# Designing a minibinder for a Rhizobium DUF6665 protein

The target is a DUF6665 family protein from Rhizobium, or possibly one domain of it.

Target sequence: MLKGRHLGRQGRRAEAALAKLAAWSSDNHHQIDRTTLLDDASQAVWALFIQREICGLRNNREVIDRYQIPGEVLVRLGATRR

The site includes helical target residues W46, F49, I50, E53, L74 and V75, along with loop stretches at R58–N59 and L77–R82. The binder is an 81-residue miniprotein with three helices.

Starting design: MEEESAEEIFDKIIELAQELAQEFGLDPDTYEEYAEAFKESFDRTVREIEKKNSSSEAKREVQEKFRTQFRIIKNILEQLR

Backbone model:
Amino acid sequence: MLKGRHLGRQGRRAEAALAKLAAWSSDNHHQIDRTTLLDDASQAVWALFIQREICGLRNNREVIDRYQIPGEVLVRLGATRR
Amino acid sequence: MEEESAEEIFDKIIELAQELAQEFGLDPDTYEEYAEAFKESFDRTVREIEKKNSSSEAKREVQEKFRTQFRIIKNILEQLR
Repeated sequence: MLKGRHLGRQGRRAEAALAKLAAWSSDNHHQIDRTTLLDDASQAVWALFIQREICGLRNNREVIDRYQIPGEVLVRLGATRR
Repeated sequence: MEEESAEEIFDKIIELAQELAQEFGLDPDTYEEYAEAFKESFDRTVREIEKKNSSSEAKREVQEKFRTQFRIIKNILEQLR
């Protein structure tokens, strides 16, 4: 139960960061650097996968499909942004 | 108590990330940029843990952190194949 509370929070953070990255476009211009959005998304997704590991959840393909996590984010998992 | 060093674990993580990049069709130039970011992340993580722990605690924490990273990335790769 307590781990589920953290899991929900991390899921919402990952979803928000991924949505910002997905909305980035050269057309809607550059209010924020795409690299920053990519780093934020990678970090949020990484935190989600860490929490899932703590909870013993191993079906990570479901998460990738559900949040439509791009490969560009997945190959950066665990890399620091700062 | 012979365990893989943090550097050995990190080398395996880089290999997995290369395989993952191939699964998603990322070009080599893009992956090379990410590999540099991984190395910087590795070095920073080691330094930060060493600053906050005794030598043996730091070594154990670094190893566990990278073992967890390896496990997660390997699981993802296996589920995609």

Every structure and binding effect described here is predicted by computation rather than measured. Each step makes substitutions in the parent, the best design so far, and is judged against it.

## I72N

What happens when I72 in binder helix 3 becomes asparagine? The design is expected to be a much weaker binder. Isoleucine rests against target W46, F49, I50 and E53, whereas the variant cannot be placed reliably. A small polar amide probably suits this largely hydrophobic patch poorly.

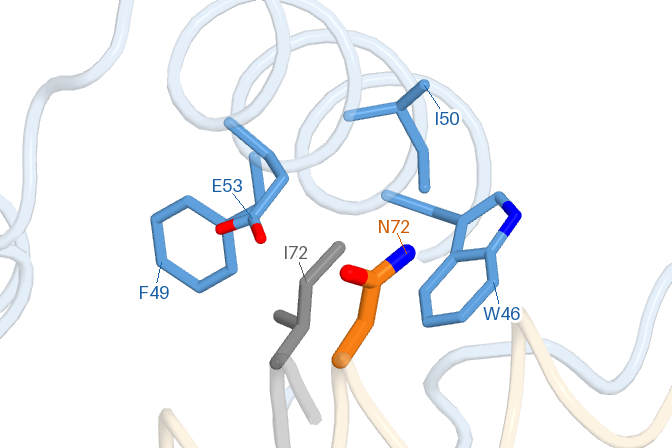
I72N near target W46, F49, I50 and E53, with the old side chain gray, the new one orange and target residues blue. Each close-up shows one of several predicted models, with close polar atoms joined by dashes; some don't hold up in repeat predictions, and the text doesn't count them.

## L20N, Q69E and I76L

How do L20N in helix 1 and Q69E and I76L in helix 3 fare together? A far weaker binder is expected. In the parent, L20 grazes target L74 and V75, Q69 lies against target W46 and G78 and hydrogen-bonds to the L77 backbone, and I76 meets target F49. The variant has no dependable pose, and no single substitution can be blamed.

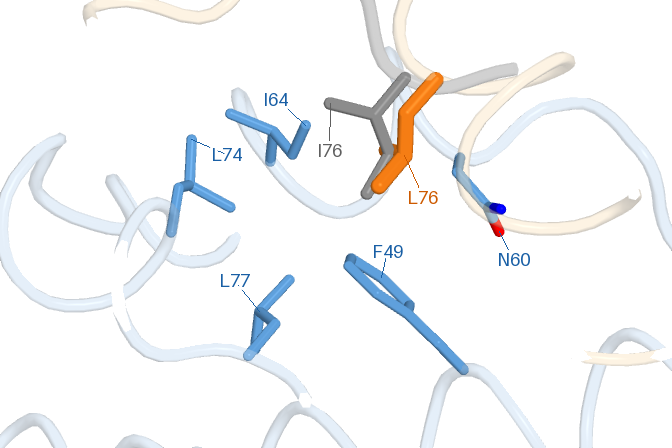
I76L with target F49, N60, I64, L74 and L77.

## R71K

What does lysine do in place of R71 in helix 3? Predicted binding is about the same, so the parent stays. Lysine keeps arginine's salt bridge to target E53 and also leans on that residue, though it sits near the like charge of target R58. Either positive side chain appears to serve.

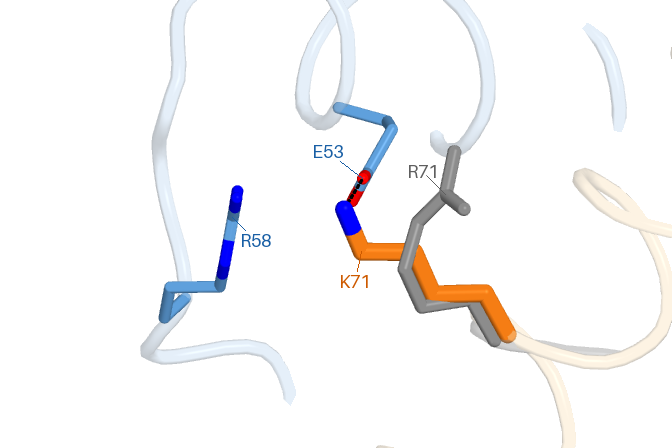
R71K beside target E53 and R58.

## L20K

How does the design respond to lysine at L20? It is expected to be a weaker binder. Leucine lightly touches target L74 and V75, while lysine only brushes V75. Nearby, binder F24 shifts from target L74 to V75, and binder L26 loses V75. A charge may unsettle this nonpolar cluster.

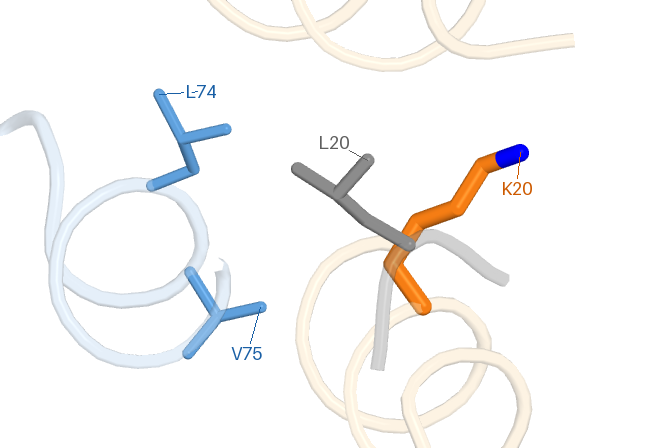
L20K with target L74 and V75.

## I72F

What follows from phenylalanine at I72? Expect a weaker binder. The ring meets the same target residues as isoleucine, but binder N75 loses its hydrogen bond to target N60, and binder Q79 stops resting on target N59 and R61. The extra bulk plausibly displaces the end of helix 3.

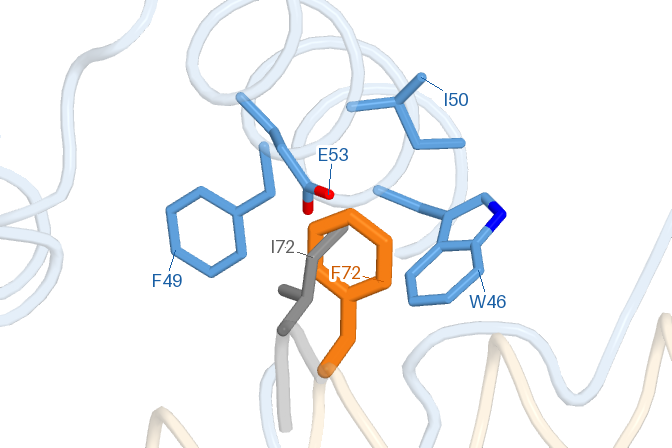
I72F against target W46, F49, I50 and E53.

## F24Y, I72Y and I73F

What if F24Y in helix 1 joins I72Y and I73F in helix 3? The result is expected to be a much weaker binder. Originally, F24 covers target G71 and L74, I72 occupies the patch around target W46, and I73 skims target L77. No credible complex emerges for the variant. Crowding is possible, since each side chain grows, but the effects cannot be separated.

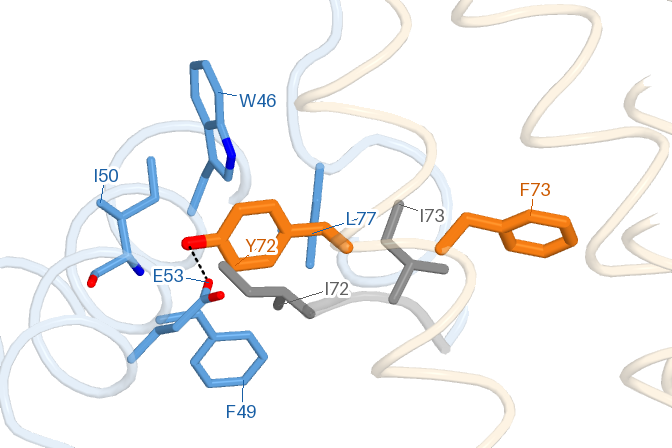
I72Y and I73F with target W46, F49, I50, E53 and L77.

## Q79R

How does arginine compare with Q79, at the end of helix 3? It gives a far weaker predicted binder. Glutamine hydrogen-bonds to the backbone of target R58, N60 and R61 and nestles against N59, N60 and R61. Arginine merely lies against R61, and binder N75 also loses its bond to target N60. An amide, which both donates and accepts hydrogen bonds, seems better matched to this backbone.

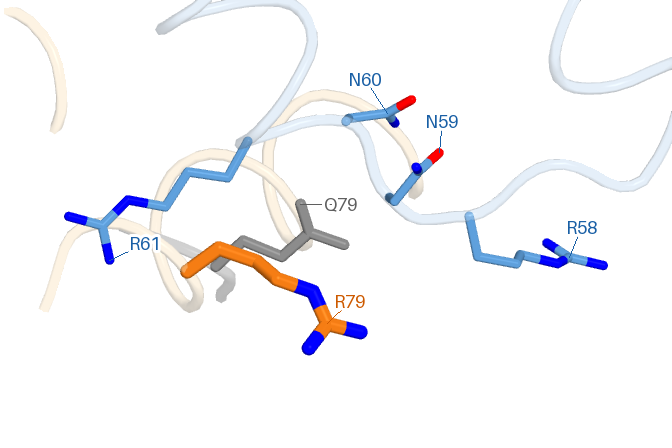
Q79R beside target R58, N59, N60 and R61.

## R71E

What does reversing the charge at R71 do? The variant is expected to be a weaker binder. The salt bridge to target E53 disappears, and glutamate finds no lasting partner. Together with the lysine result, this suggests that positive charge is what counts here.

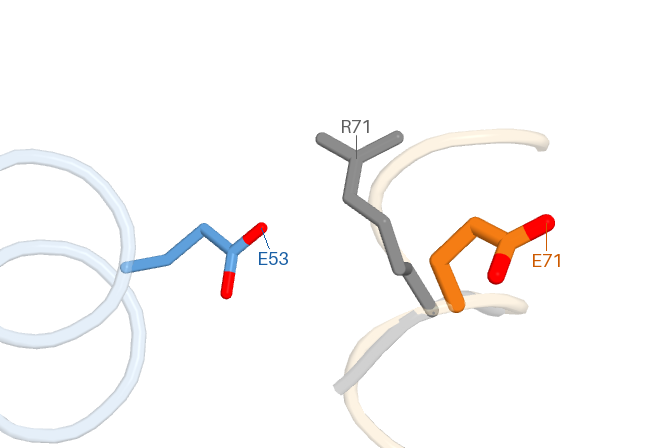
R71E near target E53.

## E3G, F38Q and I73L

What comes of E3G near the N-terminus, F38Q in helix 2 and I73L in helix 3? A stronger binder is expected, and this becomes the parent. Position 3 has no steady target contact either way. Q38 only grazes target V75, R76 and A79, where phenylalanine packed, and L73 adds a light touch on target L74 to the one on L77.

Elsewhere, binder L26 reaches target G71, binder T68 meets target W46, and binder T45 hydrogen-bonds to target T80, while some other contacts lapse. The interface seems to resettle, but no one substitution can take the credit.

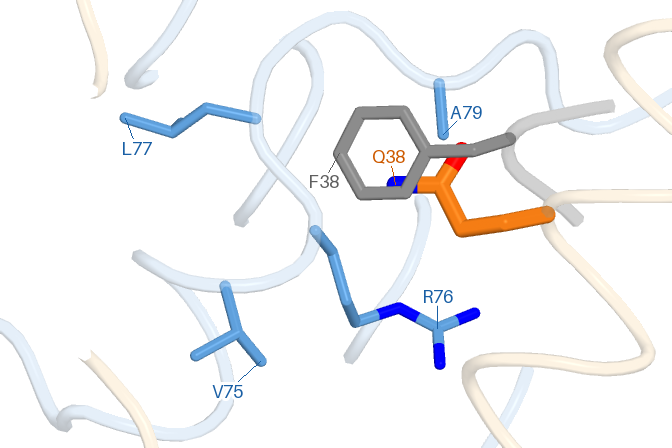
F38Q with target V75, R76, L77 and A79.

## F24L

What changes when F24 becomes leucine? The design is expected to be a stronger binder, so L24 is carried forward. Leucine still contacts target G71 and L74, and binder L20 now sits firmly on target L74 and V75. The smaller side chain may let helix 1 settle closer, outweighing the hydrogen bonds that binder S41 and T45 lose at target T80.

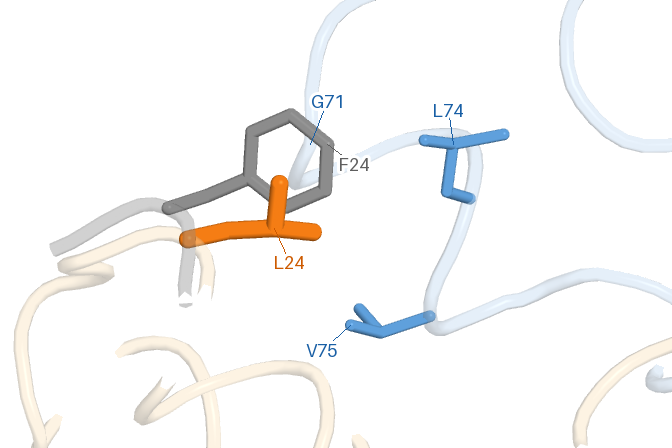
F24L beside target G71, L74 and V75.

## L26V, I76K and L80G

What is the effect of L26V in the loop after helix 1, with I76K and L80G in helix 3? Expect a much weaker binder. In the parent, L26 contacts target G71, E72 and V75, I76 contacts target F49 and N60, and L80 brushes target R61. The variant's placement is uncertain. Lost nonpolar surface, a new charge and helix-loosening glycine could each contribute.

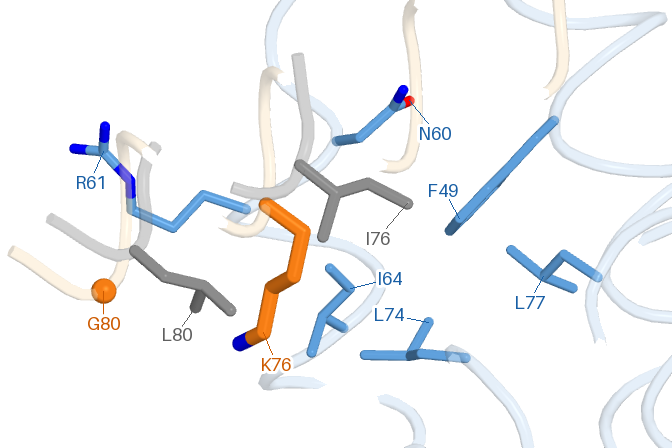
I76K and L80G with target F49, N60, R61, I64, L74 and L77.

## K65E

How does glutamate fare at K65 in helix 3? It makes for a weaker predicted binder. Lysine just reaches target G78 and T80, glutamate makes no stable contact, and binder Y34 loses a hydrogen bond to the target V75 backbone. These modest changes do not fully explain the result.

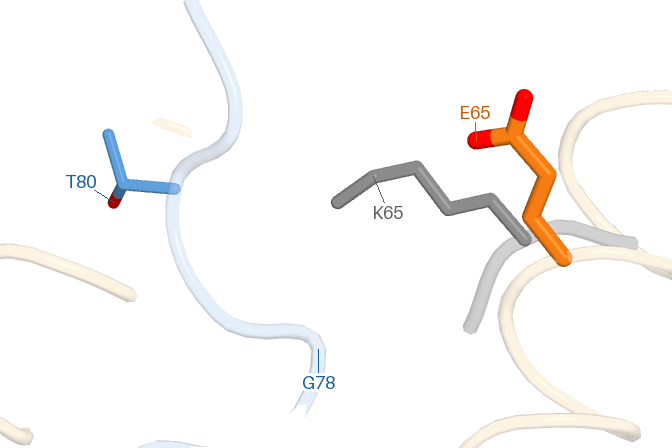
K65E near target G78 and T80.

## L20F

What happens with phenylalanine at L20? A much weaker binder is expected. Leucine sits on both target L74 and V75, but the ring keeps only V75. Binder T68 also leaves target W46, though helix 3 gains other contacts. Given the lysine result, this position probably needs leucine's shape as well as its nonpolar character.

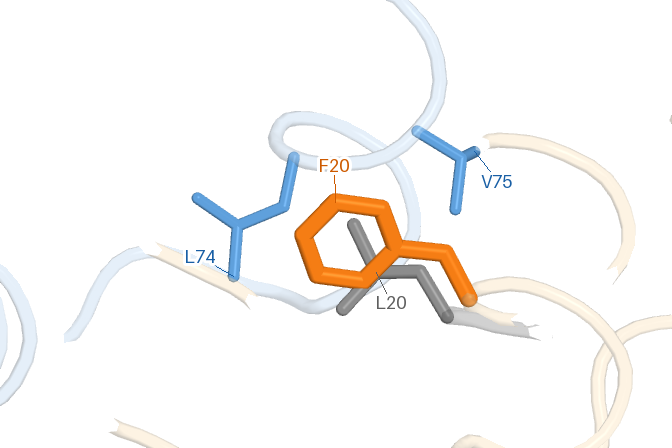
L20F with target L74 and V75.

## Q38Y

How does tyrosine compare with the parent's Q38? This design is expected to be a weaker binder. Glutamine rests on target A79, and tyrosine adds packing on L77 and hydrogen bonds to the V75 and L77 backbone. Meanwhile, binder Y34 loses its bond to target V75, and binder T68 leaves target W46. The contacts give no clear explanation, though the tyrosines may compete for room.

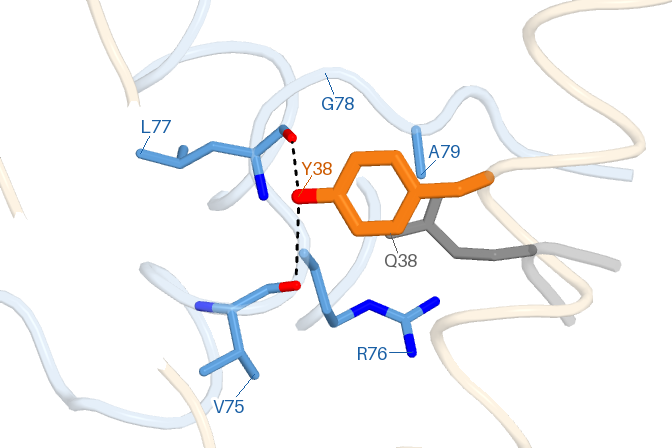
Q38Y with target V75, R76, L77, G78 and A79.

## I76M

What does methionine do at I76? The prediction is a far weaker binder. Isoleucine lies against target F49 and N60, whereas methionine abandons both for target I64, L74 and L77. Binder L26 also loses target E72. A compact, branched side chain seems to fit here better than a long, flexible one.

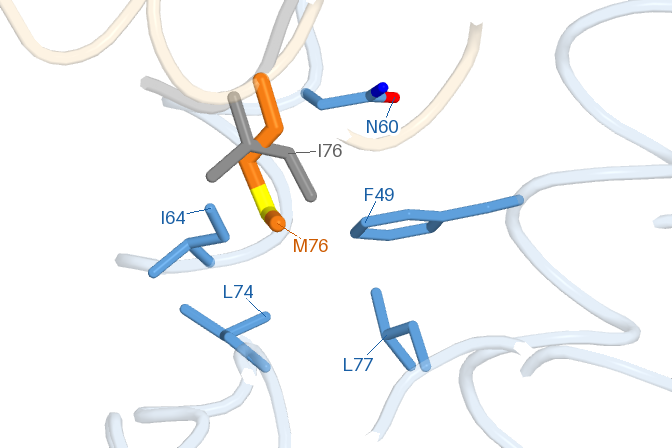
I76M among target F49, N60, I64, L74 and L77.

## Y34A

What if Y34 in helix 2 becomes alanine? The variant is expected to be a stronger binder and takes over as parent. Tyrosine spans target V75, R76 and A79 and hydrogen-bonds to the V75 backbone, while alanine keeps only the packing on V75. Binder Q38 now bonds to the backbone of target V75 and L77, probably because it has room. The gain comes despite binder E33 approaching the like-charged target E72.

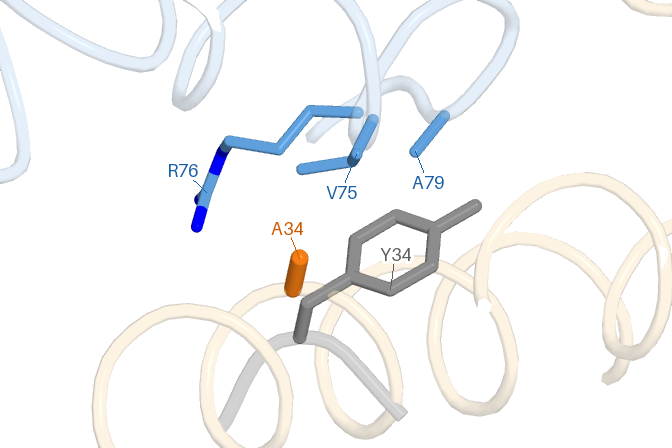
Y34A beside target V75, R76 and A79.

## I72Y, N75Y and Q79S

How do I72Y, N75Y and Q79S fare together in helix 3? They yield a much weaker predicted binder. Y72 loses isoleucine's contact with target F49, and Y75 leans on target R58, which asparagine only skimmed. Serine replaces glutamine's network along target R58–R61 with a bond from its own backbone to R61. Both losses may matter, but their shares are unknown.

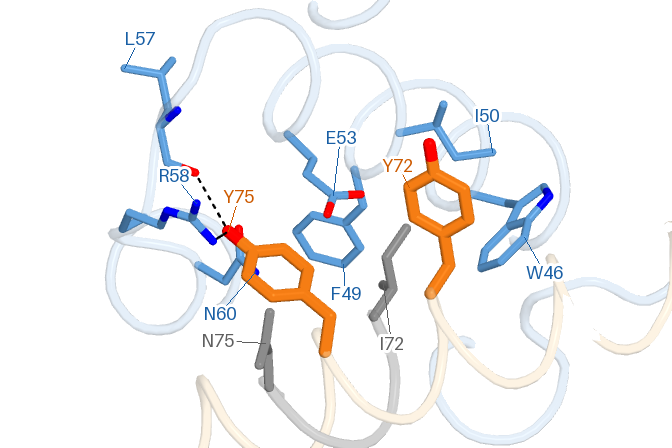
I72Y and N75Y with target W46, F49, I50, E53, L57, R58 and N60.

## E33N, L73Q and Q79E

What follows from E33N in helix 2 with L73Q and Q79E? A weaker binder is expected. N33 trades the repulsion near target E72 for a hydrogen bond to target R76, and Q73 bonds to the backbone of target L77, which leucine only brushed. E79 holds target R61 but loses R58, N59 and N60. That loss, or polarity at position 73, may outweigh the new bonds.

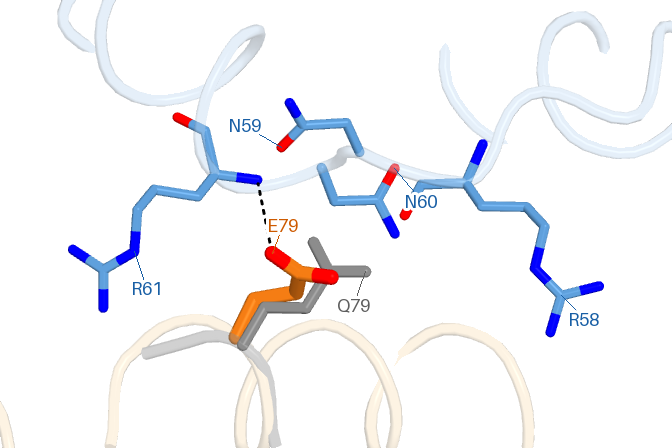
Q79E with target R58, N59, N60 and R61.

## Q69E, L73A and Q79E

What results from Q69E, L73A and Q79E? The design is expected to be a weaker binder, and the parent stands. E69 keeps target W46 but loses G78 and the L77 backbone bond, while A73 rests on target L77. E79 retains most of glutamine's contacts, except the target R58 backbone, and binder E36 gains a salt bridge to target R81. Glutamate cannot donate hydrogen bonds as glutamine does, a plausible cost that this combination does not isolate.

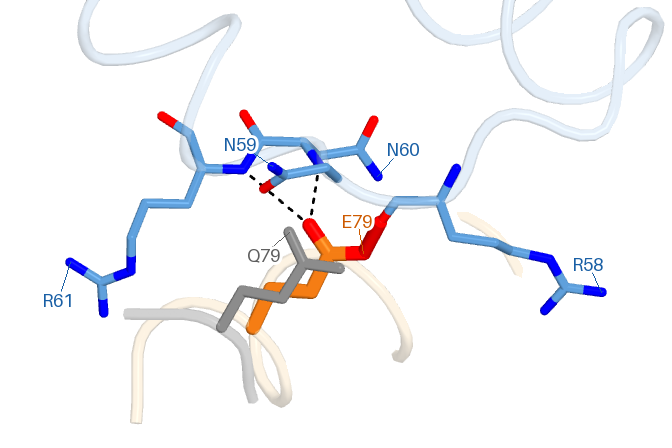
Q79E near target R58, N59, N60 and R61.

## What this target wants from a binder

The best design carries E3G, F24L, Y34A, F38Q and I73L. It has a confidently modelled interface and is expected to be a much stronger binder than the starting design.

Final design: MEGESAEEIFDKIIELAQELAQELGLDPDTYEEAAEAQKESFDRTVREIEKKNSSSEAKREVQEKFRTQFRILKNILEQLR

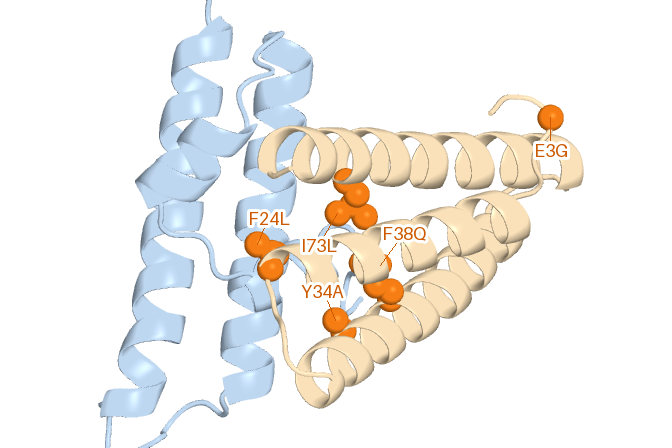
The final complex, with the target pale blue, the binder pale orange and side chains that differ from the start as orange spheres.

On binder helix 3, the predictions favor isoleucine at 72 for the patch around target W46, F49 and I50, and at 76 against target F49. They favor glutamine at 79 for the target R58–R61 backbone, arginine or lysine at 71 opposite target E53, and lysine over glutamate at 65. Binder Q69 bonds to the target L77 backbone, though it is never changed alone.

Around target G71, L74 and V75, the predictions favor leucine at binder positions 20 and 24, with L26 alongside. On helix 2, they favor alanine at 34 and glutamine at 38, which together appear to give access to the target backbone. Binder S41 and R44, never varied, hold the target's A79–R82 tail.

The predictions argue against aromatic bulk at binder positions 20, 24, 34, 38 and 72, lysine at 20, asparagine at 72, glutamate at 71, methionine at 76 and arginine at 79. At this site, a close fit appears to matter more than a larger side chain.